Scientist: The target is an archaeal heavy-metal-associated domain-containing protein: MEHRLSITGMTCGGCSGRVTRVLESTTGVNSVVVELNPGSAVINTSDEVTTAQLIEVVEGTGFAVISQ
The starting design is a 94-residue minibinder: MSKWERLKEVLKKFVDPEMAEMMVDNMKDWLEEAEYSREEAVEHMKILGVNLVRMAKRHGVEVTEELLREAAEKFVEAFGVGDPEELFEELKAA

Here is the predicted structure of the unmutated complex.
């Protein structure tokens, strides 16, 4: 299942790498691509993982997720 | 009890224990690994605090001013920067 998040606030050095690592460590996450300018993540997961769960993981790392 | 454990106990009043654990571990890693100014640390702390409040409200947790003040104090204590009163006002506005 593919999820797409728009993420704001990733302006510090290493922020995208840290968000990538936390998402990759989340149960059911298969792959993560984080991009900057504009900040976004494309996340592939098993079917039981919801977009809402992933949003909260990103928020827990100190960034905001905006709806599309 | 370490400052991180004190912060974690406060976070558990807002979010489930797994999320509280992840948030503290991430903050510790950020502060140890990242190159940051004091201003960048204060901003990151503010965003984490606002996100904590938003998650709590989304899950129906009662967010009182007393709880927000406690969180602000423990965040500032853990990060070692910022002003608890300023952070409290940011959290209240969230």
């Amino acid at each position: 299942m593919e999820h797409r998040l728009s993420i704001t606030g990733m302006t510090c050095g290493g922020c995208s790498g840290r968000v990538t690592r936390v998402l990759e460590s989340t149960t059911g996450v298969n792959s993560v691509v984080v991009e900057l300018n504009p900040g976004s993540a494309v996340i592939n997961t098993s079917d039981e993982v919801t977009t809402a769960q992933l949003i909260e993981v990103v928020e827990g790392t100190g960034f905001a997720v905006i709806s599309q | 009890m370490s400052k991180w454990e004190r912060l974690k106990e406060v976070l558990k009043k807002f979010v489930d224990p797994e999320m509280a654990e992840m948030m503290v571990d991430n903050m510790k890693d950020w502060l140890e690994e990242a190159e940051y100014s004091r201003e960048e640390a204060v901003e990151h702390m503010k965003i984490l605090g606002v996100n904590l409040v938003r998650m709590a409200k989304r899950h129906g947790v009662e967010v009182t001013e007393e709880l927000l003040r406690e969180a602000a104090e423990k965040f500032v204590e853990a990060f070692g920067v910022g002003d608890p009163e300023e952070l409290f006002e940011e959290l209240k506005a969230a």
Where do they meet?

Colleague: The binder's second and third helices cover target residues E56 to F63, where a helix ends in a loop, along with nearby R18 and V22. Target glycines G60 and G62 leave backbone accessible, beside the acidic E56 and E59. All structures and changes in binding here are predictions rather than measurements.

Scientist: Let's compare each binder variant with the incumbent, the best design so far. How does W30E affect binding strength?

Colleague: Predicted strength falls sharply. In helix 2, W30 lies against target R18. Glutamate makes a salt bridge there instead, but the binder shifts and its M22 leaves target V22 and V57. A broad ring may suit this arginine better than an opposite charge does.

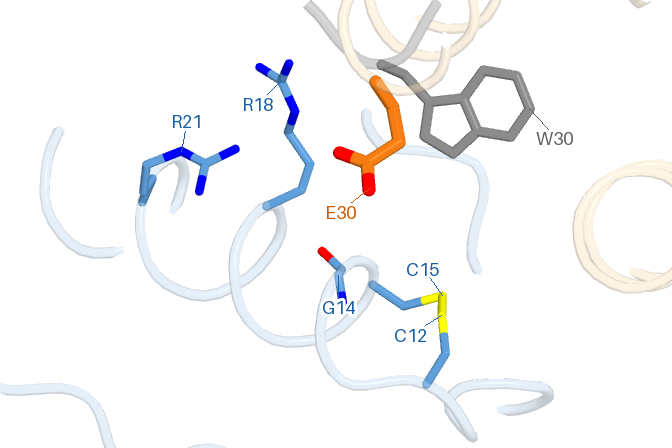
W30E near target R18 and R21, with the old side chain gray, the new one orange and target residues blue. Dashes in these pictures mark polar contacts in a single prediction; some don't hold up in repeat predictions, and the text doesn't count them.

Scientist: What's L48W likely to do to binding?

Colleague: Likely diminish it greatly. L48, in helix 3, rests on target G62. This variant has no reliable pose, so contacts cannot explain the loss.

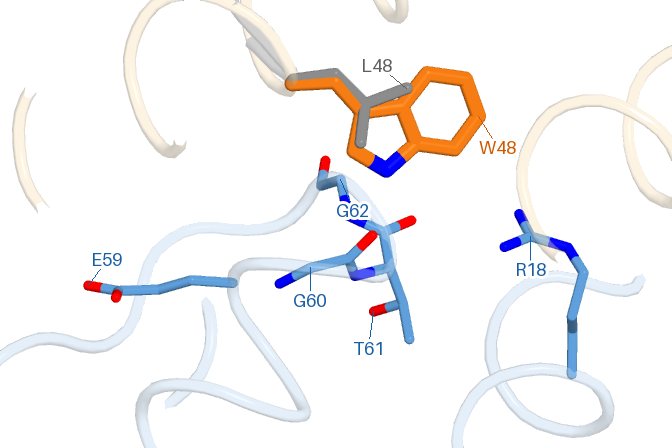
L48W laid onto the earlier pose, near target G60, T61 and G62.

Scientist: Would you keep or drop N26T with M55I?

Colleague: Drop it; predicted binding suffers. In helix 2, threonine retains N26's hydrogen bonds to target R18 and the T61 backbone, but leans on F63 instead of T61. In helix 3, position 55 trades target E56 for E59. The pose moves, and neither edit can be blamed alone.

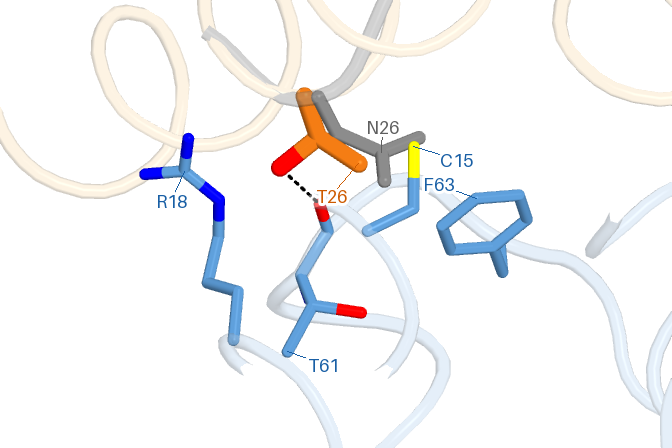
N26T near target R18, T61 and F63, with the old binder laid onto the new pose.

Scientist: Tag M23L as better, worse or a tie.

Colleague: Worse, by a wide predicted margin. M23 in helix 2 covers target G60, and with leucine the binder cannot be placed with confidence. Perhaps a slender, flexible methionine fits this backbone surface more easily than a branched chain.

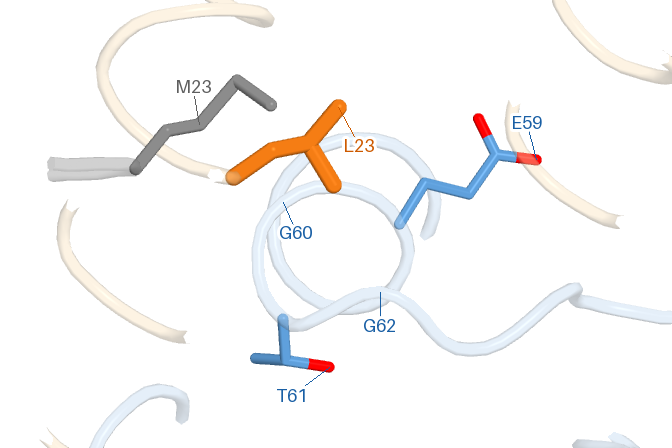
M23L beside target E59, G60, T61 and G62.

Scientist: What is the impact of L48N together with N51H?

Colleague: Computed binding strength drops steeply. Position 48 loses steady contact with the target. N51, in helix 3, hydrogen-bonds to the backbone of target E59 and F63; histidine bonds to E59 but loses the F63 link, and the binder shifts. Either edit could be responsible.

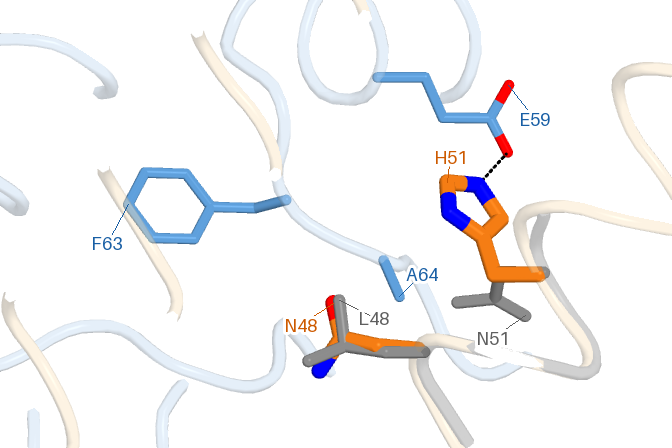
N51H and L48N with target E59, F63 and A64, the old binder laid onto the new pose.

Scientist: What would you expect from N26H?

Colleague: Likely weaker binding. Histidine preserves the hydrogen bond to the target's T61 backbone but gives up the one to R18. Asparagine's compact amide seems better placed to reach both partners.

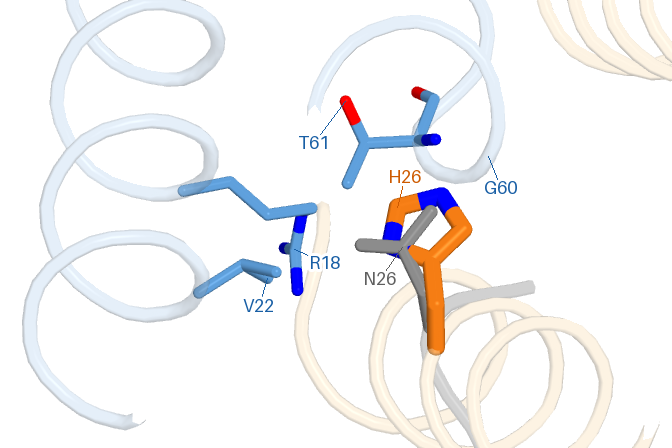
N26H near target R18, V22 and T61.

Scientist: Keep N51Q, or drop it?

Colleague: Drop it; modelled binding suffers badly, and no dependable pose emerges. Glutamine offers the same amide on a chain one carbon longer, which suggests that N51's bonds to the target backbone depend on exact reach.

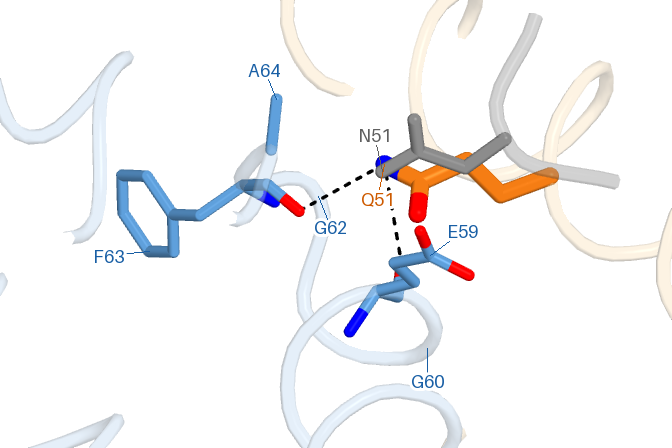
N51Q beside target E59, G62 and F63.

Scientist: Is W30F better, worse or a tie?

Colleague: Better in the predictions, so it becomes the incumbent. Phenylalanine lies against target R18 just as tryptophan does. The smaller ring may fit more comfortably while still offering arginine a flat face, though the contacts themselves don't explain the gain.

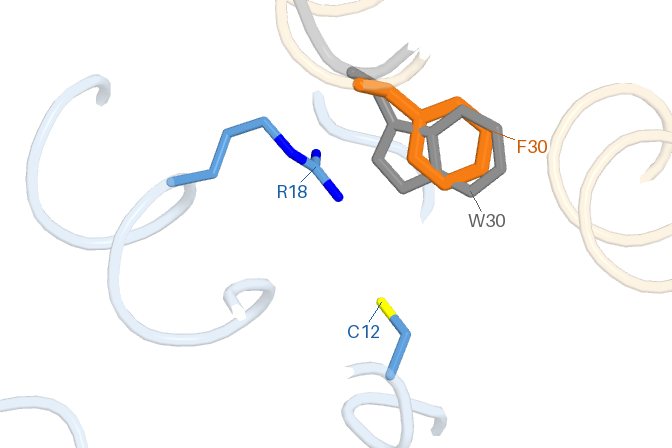
W30F with target C12 and R18.

Scientist: With F30 carried forward, how does L48Y change binding strength?

Colleague: It is predicted to decrease a great deal. In the incumbent, L48 touches target T61 and G62. Tyrosine leaves the pose uncertain; its ring and hydroxyl may be poorly positioned for that stretch of backbone.

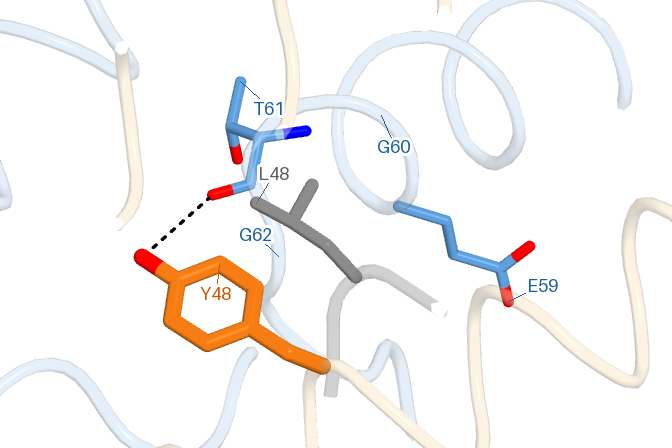
L48Y near target G60, T61 and G62.

Scientist: What's R58K likely to do?

Colleague: Likely weaken binding severely. From helix 3, R58 forms salt bridges with target E56 and E59, whereas lysine only grazes E59 and the binder repositions. The charge is unchanged, so arginine's length and forked tip probably matter for spanning the two acids.

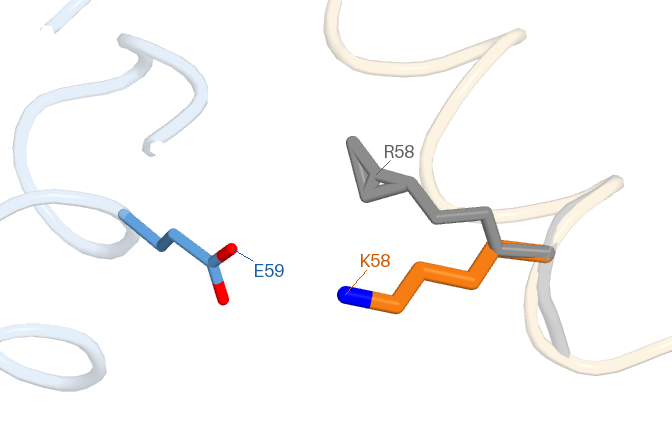
R58K beside target E59, with the old binder laid onto the new pose.

Scientist: Would you keep the N51D variant?

Colleague: No; expected binding is much poorer, with no trustworthy pose. Aspartate is about asparagine's size but cannot donate a hydrogen bond to a backbone carbonyl. It also brings negative charge near target E59, and either feature could hurt.

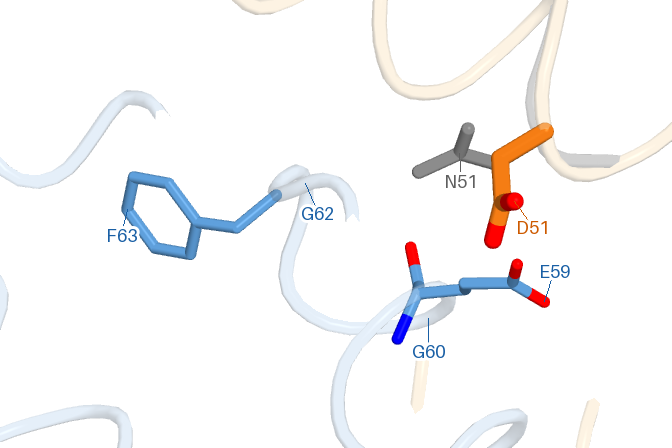
N51D laid onto the earlier pose, near target E59 and F63.

Scientist: How would you tag N51Y plus R58H?

Colleague: Far worse, as modelled. The edits replace both the amide that bonds to the target backbone and the arginine that pairs with target E56 and E59. Where the new rings sit is unresolved, and their effects cannot be separated.

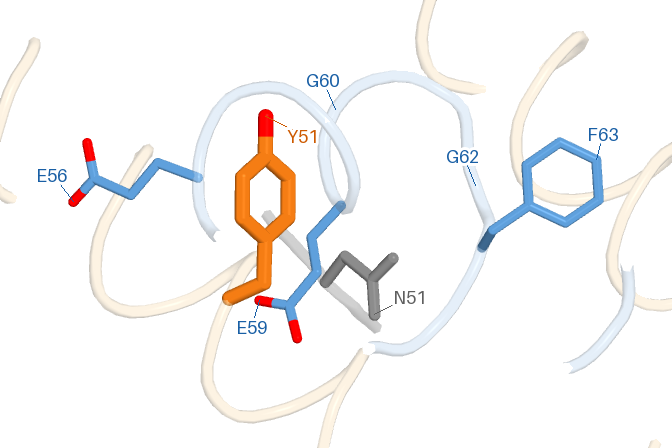
N51Y with target E56, E59 and F63.

Scientist: What effect does M19I with L48E have?

Colleague: Predicted binding strength decreases greatly. M19 in helix 2 ordinarily rests against target E56, and L48 against target T61 and G62. The variant finds no convincing placement. Burying a charge at 48 might be costly, but isoleucine could contribute too.

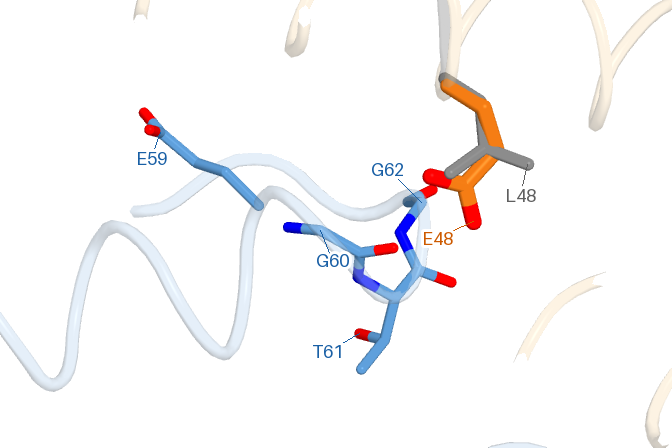
L48E laid onto the earlier pose, beside target T61 and G62.

Scientist: What's the likely result of F30L?

Colleague: Likely diminished binding. Leucine still touches target R18, and binder D29 gains a salt bridge to it, but binder H44 and I47 come away from target G62. That suggests an aromatic ring at 30 offers something beyond being nonpolar.

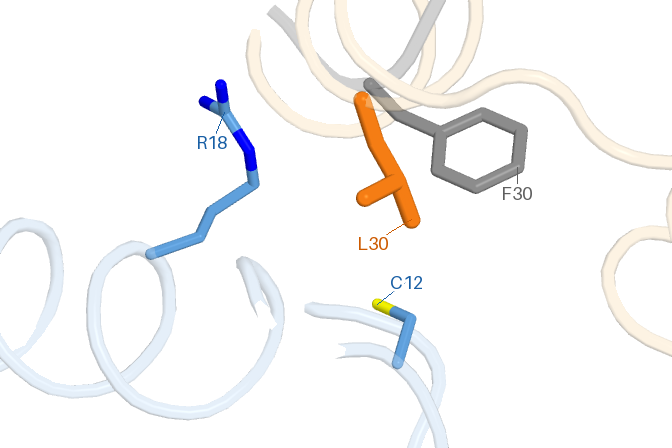
F30L near target C12 and R18.

Scientist: Does H59K stay or go?

Colleague: It goes; computed binding suffers heavily. Binder H59, in helix 3, lies against target E56 and hydrogen-bonds to it. Lysine makes a salt bridge there, but binder R58 loses its own to E56, and binder N26 lets go of target R18. The two positive side chains may compete for one acid.

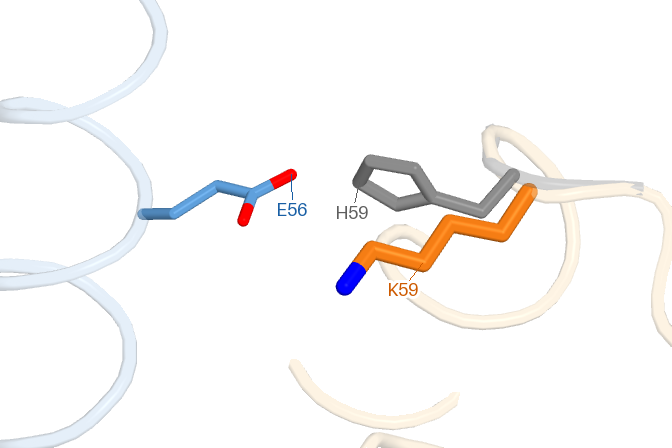
H59K beside target E56.

Scientist: Better, worse or tie for M23F?

Colleague: Much worse, by prediction. Phenylalanine still covers target G60, while neighbouring binder M22 loses target V57. Those small changes hardly explain so large a drop, but alongside M23L they suggest that position 23 needs methionine's flexible shape.

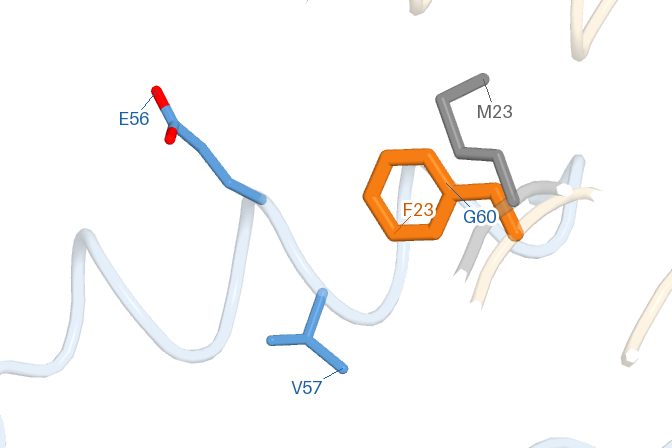
M23F near target E56, V57 and G60.

Scientist: Identify the impact of K8E with L48W.

Colleague: Predicted binding strength increases, and both edits join the incumbent. Position 8, in helix 1, has no stable target contact before or after. W48 keeps leucine's contacts with target T61 and G62 and adds a hydrogen bond to the G60 backbone, presumably through its ring NH. Meanwhile binder F30 loses target R18, and binder H44 stops resting on target G62.

Scientist: How does that square with L48W alone?

Colleague: That variant has W30 and K8, while this one has F30 and E8. Tryptophan's effect apparently depends on the rest of the binder, but we cannot tell which difference matters or credit either new edit alone.

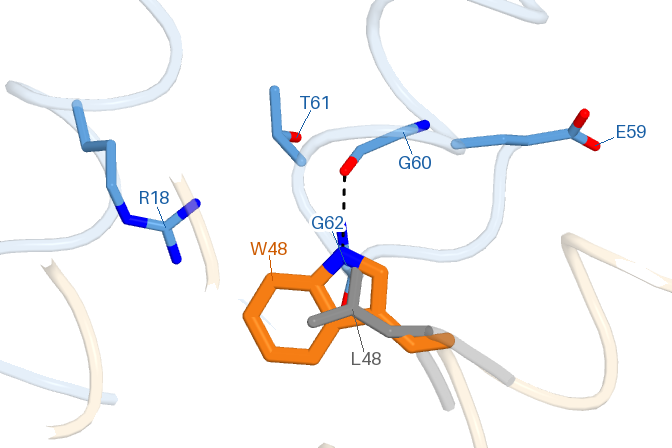
L48W with target R18, G60, T61 and G62.

Scientist: What are M19L and N51D likely to do together?

Colleague: Likely reduce binding drastically, with no pose clear enough to interpret. The incumbent's M19 touches target E56, and its N51 bonds to the target backbone. N51D alone is already damaging in the earlier background, so this says little about leucine at 19.

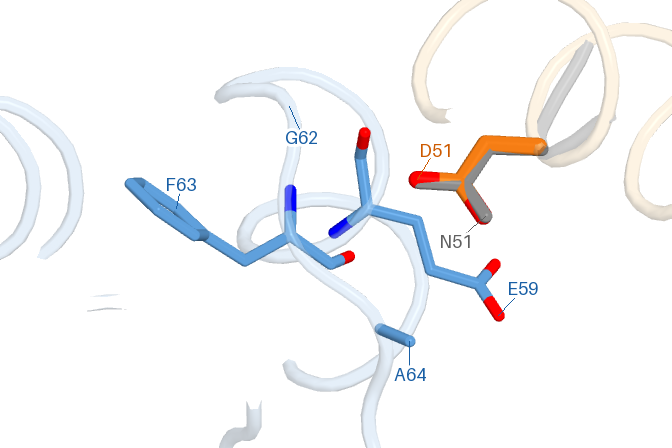
N51D laid onto the earlier pose, near target E59, F63 and A64.

Scientist: Would you keep M22L or drop it?

Colleague: Keep it; modelled binding improves. In helix 2, leucine holds on to methionine's contacts with target V22 and G60 but not V57, while binder loop residue E33 gains a salt bridge to target R18. The less flexible side chain may settle at a lower cost, or the new bridge may help.

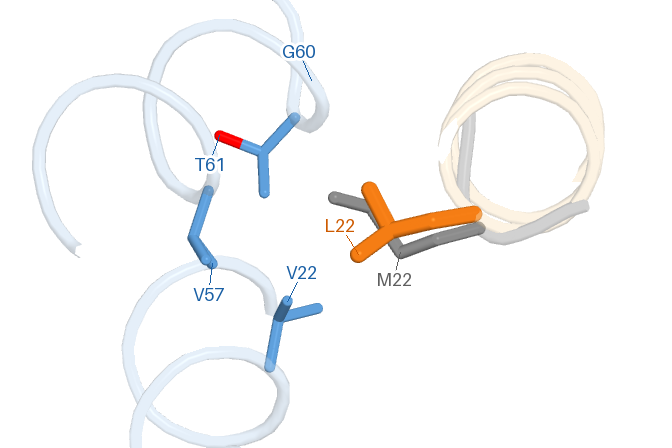
M22L among target V22, V57, G60 and T61.

Scientist: Which design comes out best overall?

Colleague: The one carrying K8E, M22L, W30F and L48W, predicted to bind far better than the start and with a confidently modelled interface: MSKWERLEEVLKKFVDPEMAELMVDNMKDFLEEAEYSREEAVEHMKIWGVNLVRMAKRHGVEVTEELLREAAEKFVEAFGVGDPEELFEELKAA

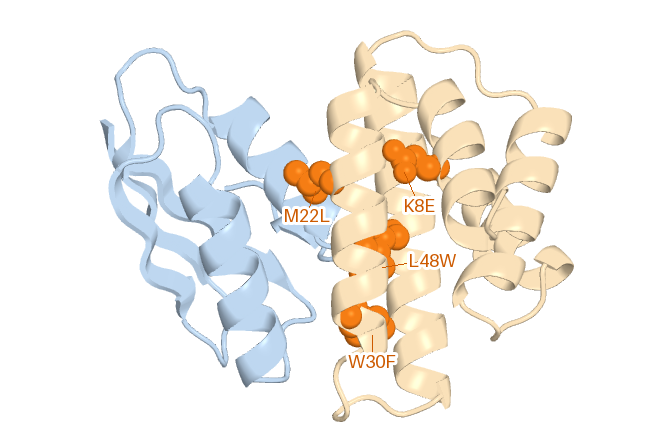
The final complex, with the target pale blue, the binder pale orange and the side chains changed by K8E, M22L, W30F and L48W as orange spheres.

Scientist: So what does this target want from a binder?

Colleague: The predictions favor a close fit over its exposed backbone, with well-placed hydrogen bonds. Binder N51 bonds to the backbone of target E59 and F63, W48 to that of target G60, and H44 to that of target G62. Nonpolar side chains surround them: M23 on target G60, L22 on target V22 and G60, and I47 on target F63.

At the acidic edge, they favor binder R58 spanning target E56 and E59, with binder H59, M19 and M55 also against E56. On the other side, target R18 takes a hydrogen bond from binder N26 and a salt bridge from binder E33. Phenylalanine is the preferred residue tried at 30, although it makes no steady contact in the final complex.

They argue against changing N51's length or charge, putting leucine or phenylalanine at 23, and using lysine at 58 or 59. At 48, tyrosine fares poorly, as do the paired variants carrying asparagine or glutamate, and tryptophan is favored only alongside F30 and E8. A new salt bridge appears to be a poor trade when it disturbs the existing fit.